# Reading a nanobody interface with poly(3-hydroxybutyrate) depolymerase

The target is a bacterial poly(3-hydroxybutyrate) depolymerase, an enzyme that breaks down a storage polyester. The site addressed by the nanobody (VHH) consists mostly of loops, with some helix and strand residues.

Target sequence: MMRLLKSLLSIACMFALFSTGNVNAQERKKPLISKTWSRIQKKSYDFKDAGKEMEYCLYVPSKYDQSKKTPLMLALHGLGSNPQQIIRYPGLTELAEEYGYIIAAPMGYNSSGWYGNAPPFLKANPSNLYELSEQDVMNVLGICRKDFNIDADRMYLMGHSMGGGGTLHLGIKYPDLWAGLAPIAPAVFRKPDELEKMKHVPVILVQGEKDNLVPARRVRPWAEKMKELKMTHEYIEVPGGDHINVIDEMPKIFDFLNQHKKSEKK

Starting nanobody: EVQLVESGGRLVRTGGSLRLSCAASGSISSASLLGWFRQAPGKEREVVALIAVDDGNTWHADFVKGRFTISRDNAKNTVYLQMNSLKPEDTAVYYCAALSFARRRSYWGQGTQVTVSS

In silico complex, binder last:
């Protein structure tokens, strides 16, 4: 009796999913408006070294409990983008709500700041742009750790394009801060050998096979180096993926990052 | 809807110069990046230069190293590619593109042919 009722409920749930889901990977994307987007906050702070107010976006899960340590993910936007855009990536706030993560998306000073990962042959305006961009990320991290009960062993960094390059840069520069990194279609200008500095940090590297902006051939050496160094890592090269649609891999990113925390000393 | 129309592609001699134009119409303000791409026969499409809509910062591919310059005239809603010191290897169809991370879309023009003769 009880087993038949559970089976019937499972069948009804599967039928409802099939009936409502005309979803296939190519034709269906998450809605432009998610229920969790109403919880996104536009914040700012006094960025004294830049002499201006600096914005960031914040997502705090509805079940946030200040008495419990909470994981944090910083989300780094791409060139010409902003915090409002990356925090609304498909699946991001829904997964943050489900897993209980705080998400913070810093501006990185402006839409072209590179988070300290300066591309060659680019003239910065202002002249200290890249330093200010990195400092803004670190300031937002500090604000979150002050404002919330953040689990220092469960701080994560995710970024797309320019922000993917920033993710690797900040991983290399501050390897003891992060429980895991998620560079997505990362704009890389440095040698993969620098991964030596962060070989204890888990990495999920996501790349599109058909990316015209950041060719997969520029990213594959980083995955090869992670394998050579025996790093805890996953490399996802999305078949037919371009520079944009690779952001649909957010569920795999959360699955990977959530398996890792800073707890081992060896 | 964004529409992009390239112009200015033609035959030029090695060492010559050429300026490509891309007229944008529609809601271009939703784009994050504007740029030039090229595709030579039998090769993959590749990025040549990008410009950020918000602050005007630019990026150029290593293979053009100071020979090409992207620019934008906001008043005319037009993106340019100044091409100097042209080589036969620069022969390709050049495309203007607008990329929107927020809209999860890219918009492409029809392309303009550039041919560099010996």
């Amino acid at each position: 009796m009880m087993r038949l009722l559970k089976s019937l409920l499972s069948i009804a749930c599967m039928f409802a999913l099939f009936s409502t889901g005309n979803v296939n990977a190519q034709e269906r994307k998450k809605p432009l408006i998610s229920k969790t987007w109403s919880r996104i906050q536009k914040k700012s702070y006094d960025f004294k070294d830049a002499g201006k107010e600096m914005e960031y976006c914040l997502y705090v899960p509805s079940k946030y409990d200040q008495s419990k340590k909470t994981p944090l993910m910083l989300a780094l936007h791409g060139l010409g983008s902003n915090p409002q855009q990356i925090i609304r990536y498909p699946g991001l706030t829904e997964l943050a709500e489900e897993y209980g993560y705080i998400i913070a998306a810093p501006m990185g000073y402006n839409s072209s700041g590179w988070y300290g990962n300066a591309p060659p042959f680019l003239k910065a305006n202002p002249s200290n742009l890249y330093e200010l961009s990195e400092q803004d990320v670190m300031n937002v991290l500090g604000i979150c750790r002050k404002d919330f009960n953040i689990d220092a062993d469960r701080m994560y960094l995710m970024g797309h394009s320019m922000g993917g390059g920033g993710t690797l840069h900040l991983g290399i520069k501050y390897p003891d801060l992060w429980a895991g990194l998620a560079p997505i279609a990362p704009a890389v200008f440095r040698k993969p050998d620098e991964l030596e500095k962060m070989k204890h940090v888990p990495v999920i590297l996501v790349q599109g096979e058909k990316d015209n902006l950041v060719p997969a051939r520029r990213v594959r050496p980083w995955a090869e180096k992670m394998k050579e160094l025996k790093m805890t890592h996953e490399y996802i090269e999305v078949p037919g993926g371009d520079h944009i649609n690779v952001i649909d891999e957010m569920p795999k990113i959360f699955d990977f990052l959530n398996q890792h925390k800073k707890s081992e000393k060896k | 809807e964004v529409q992009l129309v390239e112009s200015g592609g033609r035959l030029v001699r090695t060492g010559g110069s050429l300026r490509l134009s891309c007229a944008a119409s529609g809601s271009i303000s939703s784009a994050s990046l504007l740029g030039w791409f090229r595709q030579a026969p039998g090769k993959e499409r590749e990025v040549v230069a990008l410009i950020a809509v918000d602050d005007g910062n630019t990026w150029h591919a290593d293979f053009v190293k100071g020979r090409f310059t992207i620019s934008r005239d906001n008043a005319k809603n037009t993106v340019y590619l100044q091409m100097n010191s042209l080589k036969p290897e620069d022969t390709a169809v050049y495309y203007c593109a607008a990329l929107s991370f927020a809209r999860r879309r890219s918009y492409w023009g029809q392309g303009t042919q550039v041919t560099v003769s010996s």

All structures and effects on binding described here come from computation, not experiment. Each variant carries substitutions in the template, the best nanobody so far, and is compared with it. Numbering is sequential along each chain and follows no antibody scheme.

## 1. F101S and R104K

In CDR3, Phe101 contacts target Ser81, His160 and Ile244, while Arg104 meets target Pro90 and Ile244. What happens with serine and lysine there?

Predicted affinity is lower. No reliable pose emerges. Losing the aromatic ring may cost packing, but the two effects cannot be separated.

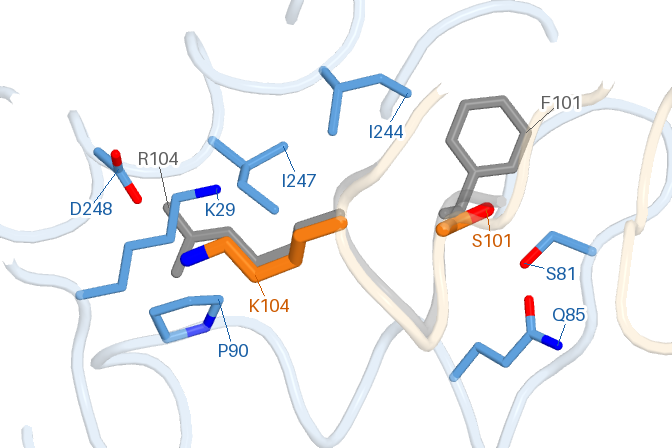
F101S and R104K, overlaid on the template's pose, with old side chains gray, new ones orange and target residues, including Ser81, Pro90 and Ile244, blue. Each close-up shows one of several predicted models, with close polar atoms joined by dashes; only those that persist from model to model count as bonds in the text.

## 2. A52Y and R104D

Ala52 in CDR2 grazes target Ser112, and Arg104 rests against target Pro90 and Ile244. How do tyrosine and aspartate compare?

This variant ranks lower. Its placement is uncertain, and the added bulk, the charge reversal or both could be responsible.

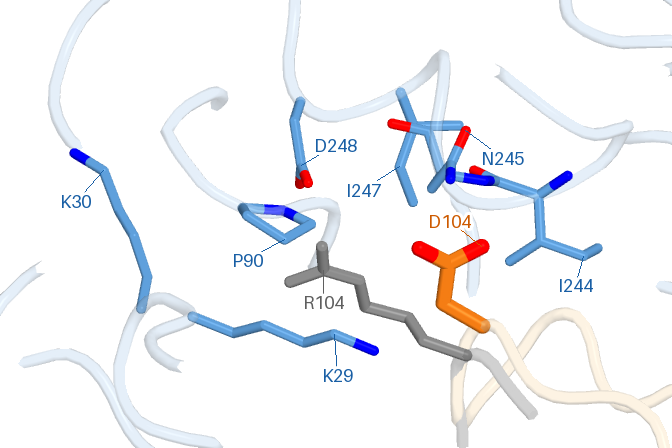
R104D, overlaid on the template's pose, near target Pro90, Ile244 and Asp248.

## 3. A52Y

Ala52 makes only marginal contact with target Ser112. What does tyrosine do on its own?

The substitution is predicted to be damaging. There is no dependable pose to inspect, but the position may lack room for a large ring.

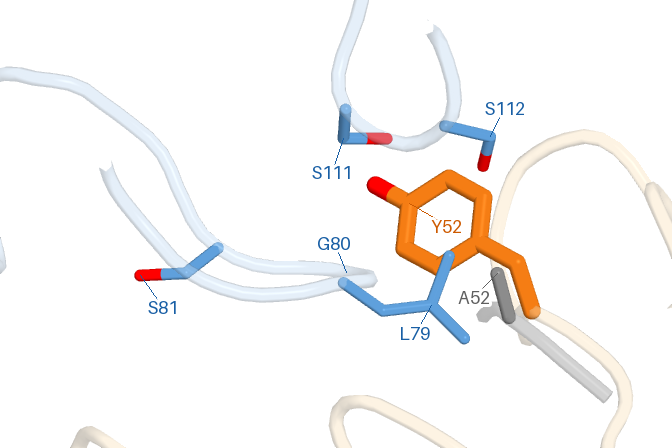
A52Y near target Leu79, Ser111 and Ser112.

## 4. L99F

Leu99 in CDR3 lies against target Leu213. What follows from making it aromatic?

Predicted affinity is much higher, and this variant becomes the template. The pose shifts, and Phe99 meets target Ile244. The nanobody's Ser32 gains a hydrogen bond to target Gln85, Arg45 reaches target Asn212, and Arg104 reaches target Leu32. The broader ring probably seats the nanobody better on this hydrophobic patch.

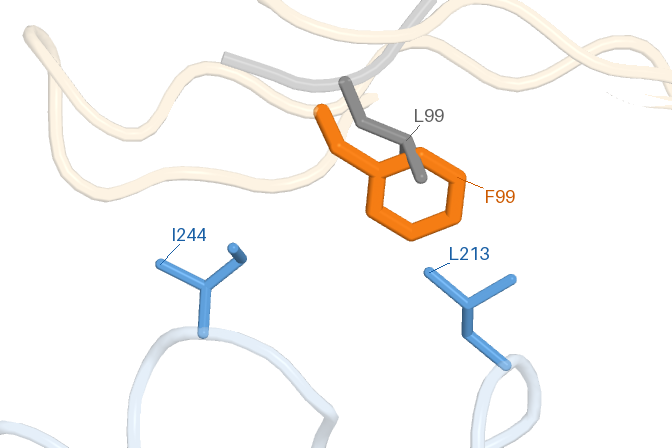
L99F with target Leu213 and Ile244.

## 5. W59Y and R104V

Trp59 in CDR2 contacts target Leu122. Arg104 touches target Leu32, Pro90 and Ile247 and hydrogen-bonds to that leucine's backbone. How do tyrosine and valine fare?

The pair is predicted to be beneficial, and both are carried forward. Tyr59 contacts target Leu79 and Leu122 and hydrogen-bonds to target Ser112. Val104 sits against target Pro90, Ile244 and Ile247. Elsewhere, Ser32 loses its bond to target Gln85, and Val47 leaves target Leu213. Both the new hydroxyl bond and valine's nonpolar fit may contribute.

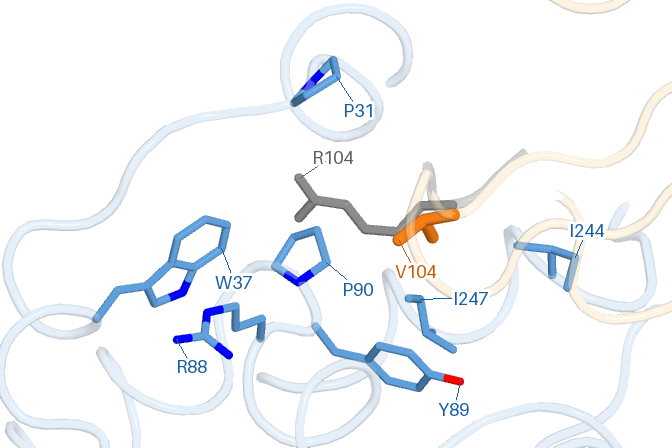
R104V near target Pro90, Ile244 and Ile247.

## 6. D54T and Y59K

Asp54 in CDR2 hydrogen-bonds to target Ser111, while Tyr59 engages target Leu79, Ser112 and Leu122. What do threonine and lysine change?

The variant is predicted to bind far worse. Thr54 keeps its hydrogen bond, but Lys59 touches only target Phe121. The loss of tyrosine's contacts is the likelier cause, though it is not isolated.

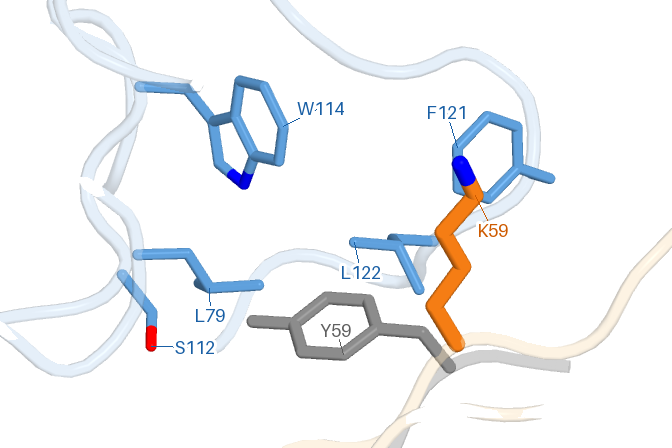
Y59K near target Leu79, Ser112, Phe121 and Leu122.

## 7. Y59W and V104G

Tyr59 spans target Leu79, Ser112 and Leu122, and Val104 covers target Pro90, Ile244 and Ile247. Where does a variant with tryptophan and glycine rank?

It ranks far lower and cannot be placed reliably. Since an earlier template accommodates Trp59, suspicion falls more on glycine, which removes nonpolar surface and may loosen CDR3.

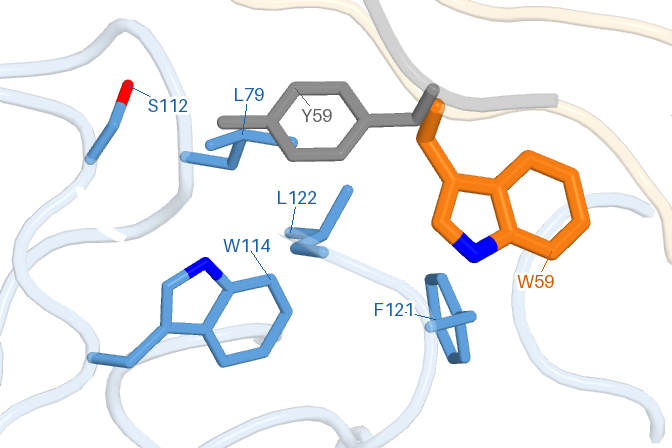
Y59W near target Leu79, Ser112 and Leu122.

## 8. D54S and F101Y

Asp54 bonds to target Ser111, and Phe101 lies against target Gly78, Ser81, His160 and Ile244. What is the effect of serine and tyrosine?

Together they are predicted to be advantageous, and both join the template. Ser54 preserves the hydrogen bond. Tyr101 keeps the ring's contacts, adds target Tyr89 and hydrogen-bonds to the backbone of target Leu79, while Ala102 eases away from target Gln85. The hydroxyl plausibly anchors the ring, although Ser54 may also contribute.

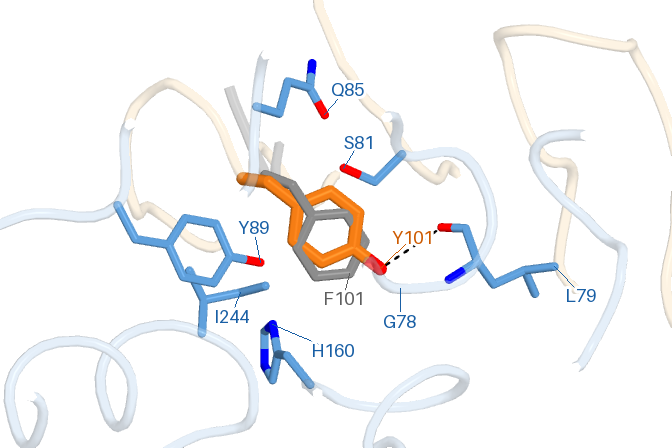
F101Y among target Gly78, Leu79, Tyr89 and His160.

## 9. L50H and A102S

Leu50 in CDR2 presses against target Leu213, and Ala102 in CDR3 skims target Gln85. What if both become polar?

Predicted affinity is much lower. His50 still meets target Leu213 and Ser102 contacts target Gln85, but Tyr59 trades its usual partners for target Phe121. Histidine may suit the nonpolar neighbor poorly and disturb CDR2, though serine's share is unknown.

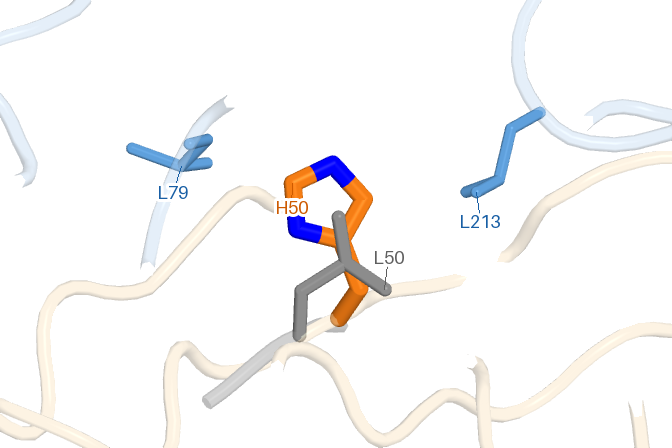
L50H with target Leu79 and Leu213.

## 10. L33I and Y59V

Leu33 in CDR1 touches target Leu79, as does Tyr59, which also engages target Ser112 and Leu122. How do isoleucine and valine perform?

The variant is predicted to bind worse. Ile33 retains its contact, whereas Val59 meets target Phe121 and Leu122 with no hydrogen bond. Ser32 and Asn57 gain bonds to target Gln85 and Ser112, respectively. These apparently fail to replace tyrosine's reach and hydroxyl, though isoleucine could also carry a cost.

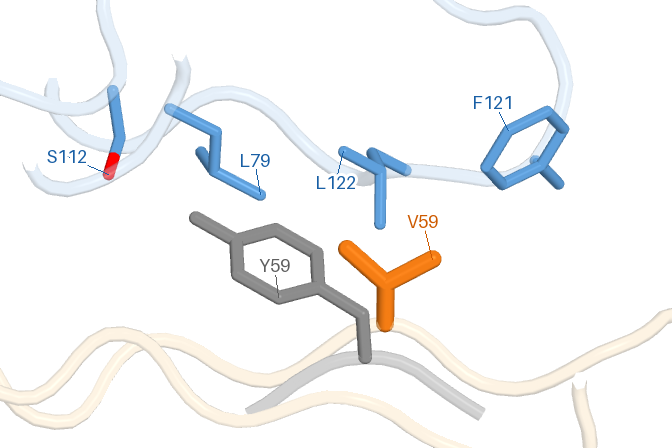
Y59V near target Leu79, Ser112, Phe121 and Leu122.

## 11. D55N and Y101F

Asp55 in CDR2 hydrogen-bonds to target Ser111 and Ser112. Tyr101 supplements its ring contacts with a bond to target Leu79. What comes of asparagine and phenylalanine?

The combination is predicted to be strongly deleterious. Asn55 bonds only to target Ser112, and Phe101 loses target Leu79 and Tyr89 while gaining target Ser161. The pose shifts, adding contacts with target Gly80 and Gln85 but moving Tyr59 from its partners onto target Phe121. The lost hydrogen bonds probably help orient the template.

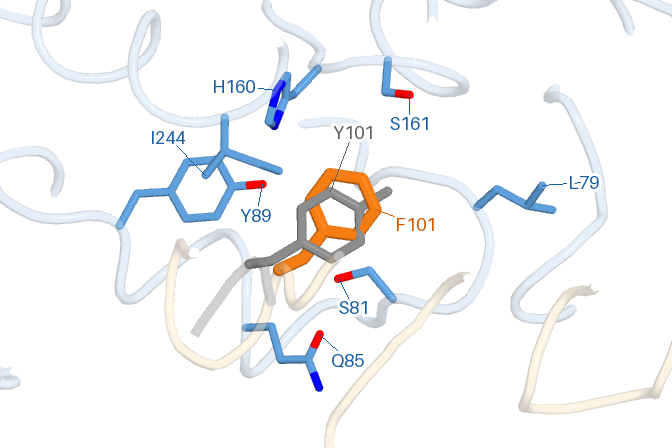
Y101F near target Leu79, Tyr89, His160 and Ser161.

## 12. L50Q

Leu50 rests on target Leu213. How does glutamine alone compare?

It ranks far lower, with no trustworthy pose. Taken with the histidine variant, this suggests that polar groups are poorly suited to this leucine-to-leucine contact.

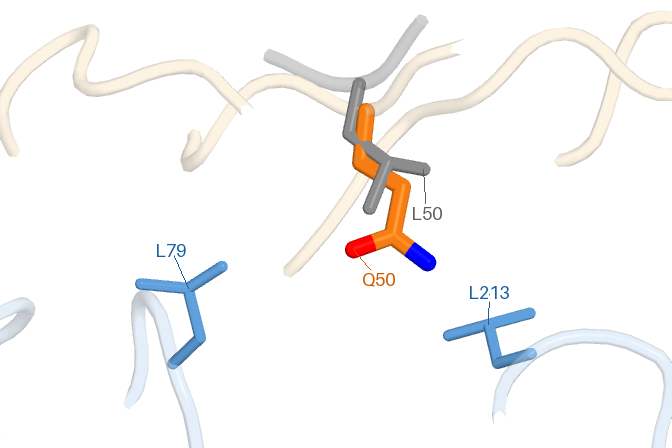
L50Q with target Leu79 and Leu213.

## 13. D55G

Asp55 bonds to target Ser111 and Ser112. What happens without its side chain?

Predicted affinity is lower. Gly55 makes no steady contact, and Ser54 now bonds to target Ser111 through its own backbone instead. Asn57 and Ser32 gain bonds to target Ser112 and Gln85, respectively, but the carboxylate seems to hold the serine pair better.

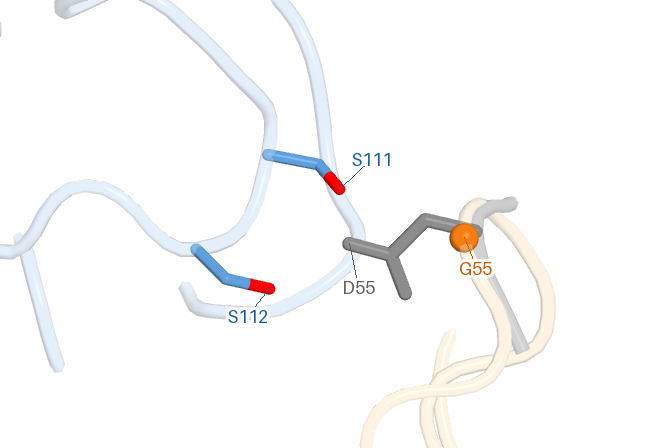
D55G with target Ser111 and Ser112.

## 14. S100T

Ser100 in CDR3 only brushes target Ile244. What does an extra methyl group do?

It is predicted to be severely damaging. Thr100 remains just as peripheral, while Ser32 and Ala102 gain contacts with target Gln85. The contacts do not explain this result. One possibility is that branching strains the loop between its two aromatic residues.

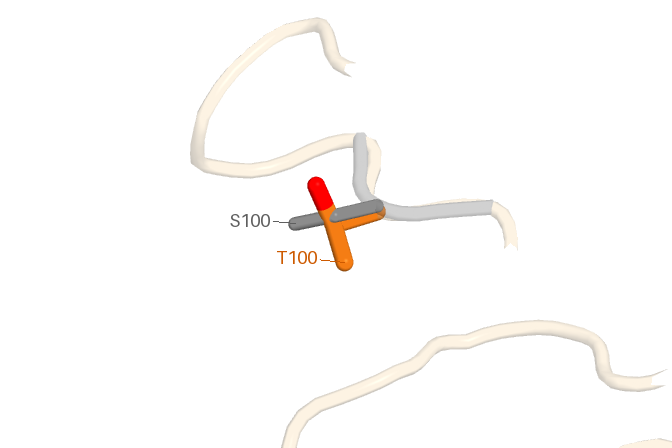
S100T, with no target residue near enough to be drawn.

## 15. L50F and S106Y

Leu50 contacts target Leu213, and Ser106 in CDR3 lightly touches target Asp242 and Ile244. How do two aromatic replacements fare?

This variant is predicted to bind much worse. Phe50 adds target Leu79, and Tyr106 lies along target Asp242, His243 and Ile244, bonding to the histidine's backbone. However, the pose shifts, Glu44 loses its salt bridge with target Arg217, and Val104 leaves target Ile247. The extra bulk may buy local contacts at the expense of overall fit.

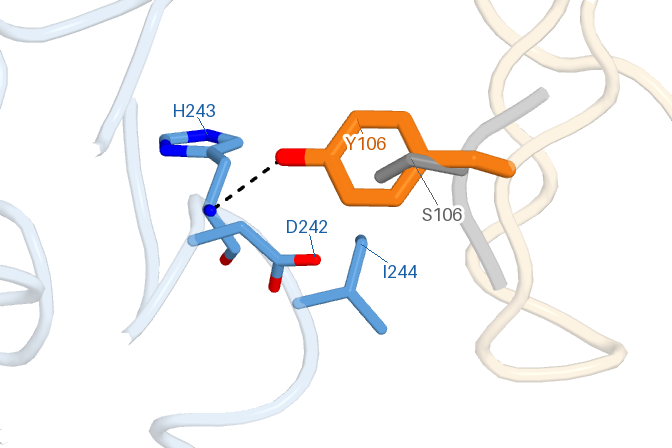
S106Y beside target Asp242, His243 and Ile244.

## 16. S32E and S106D

Ser32 in CDR1 grazes target Gly80 and Gln85, and Ser106 skims target Asp242 and Ile244. What if both become acidic?

Predicted affinity is far lower. Glu32 touches and hydrogen-bonds to target Gln85, and Asp62 reaches target Phe121, but Asp106 sits against target Asp242. Repulsion between these carboxylates is a likely explanation, although neither substitution is tested alone.

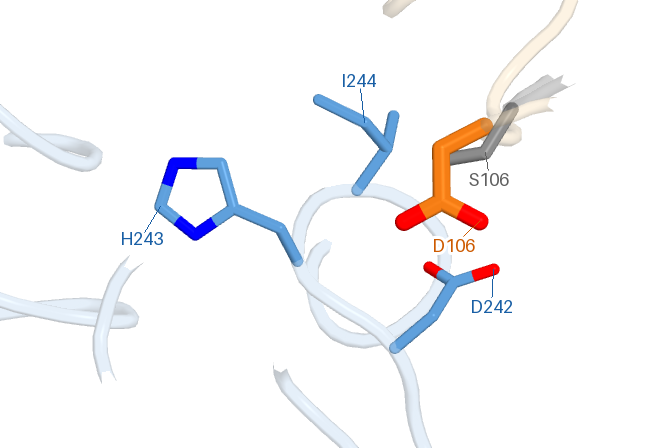
S106D beside target Asp242, His243 and Ile244.

## 17. Y101L and A102T

Tyr101 engages target Gly78, Leu79, Ser81, Tyr89, His160 and Ile244, while Ala102 hardly reaches target Gln85. Where do leucine and threonine leave the design?

It ranks much lower. In a shifted pose, Leu101 touches only target Tyr89 and Thr102 has no stable partner, though Ser32 bonds to target Gln85. Leucine probably cannot replace tyrosine's flat ring and hydroxyl, but threonine may share the blame.

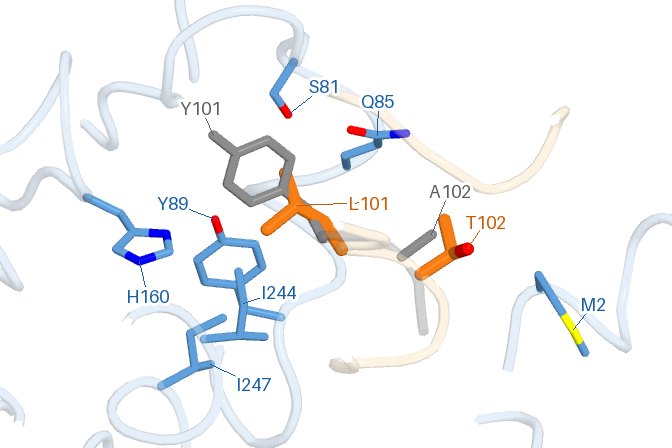
Y101L and A102T near target Ser81, Gln85, Tyr89 and His160.

## What this target wants from a binder

Variant 8 is the best overall. It carries D54S, W59Y, L99F, F101Y and R104V, ranks far higher than the start and has a confidently predicted interface.

Final nanobody: EVQLVESGGRLVRTGGSLRLSCAASGSISSASLLGWFRQAPGKEREVVALIAVSDGNTYHADFVKGRFTISRDNAKNTVYLQMNSLKPEDTAVYYCAAFSYARVRSYWGQGTQVTVSS

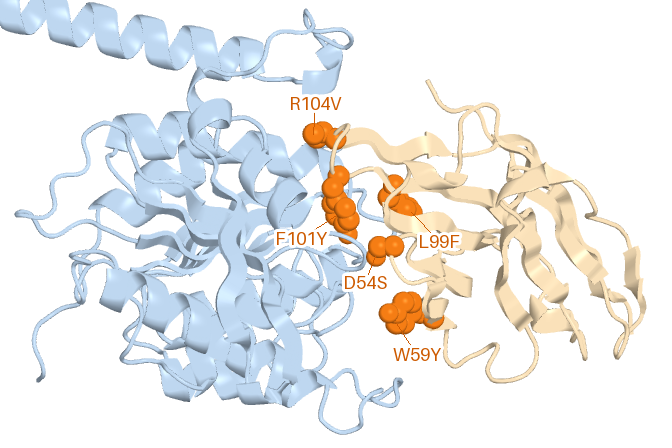
The final complex, with the target pale blue, the nanobody pale orange and side chains that differ from the start as orange spheres.

The predictions favor an aromatic, hydrophobic CDR3. Phe99, the only retained substitution tested alone, covers target Leu213 and Ile244. Tyr101 combines ring packing with a bond to the backbone of target Leu79, and Val104 fits against target Pro90, Ile244 and Ile247.

In CDR2, they favor leucine at 50 against target Leu213, and tyrosine at 59 across target Leu79, Ser112 and Leu122. Short polar side chains, Ser54 and Asp55, serve the target's Ser111–Ser112 loop. Leu33 in CDR1 adds nonpolar contact with target Leu79. The framework participates too: Phe37, Arg45, Val47 and Trp108 gather around target Asn212 and Leu213, and Glu44 pairs with target Arg217.

The predictions disfavor glutamine at 50, tyrosine at 52, glycine at 55 and threonine at 100. Paired substitutions also caution against replacing Tyr59 or Tyr101, putting glycine at 104, enlarging 50 and 106 together, or placing an acid beside target Asp242. Extra contacts do not by themselves mean higher predicted affinity.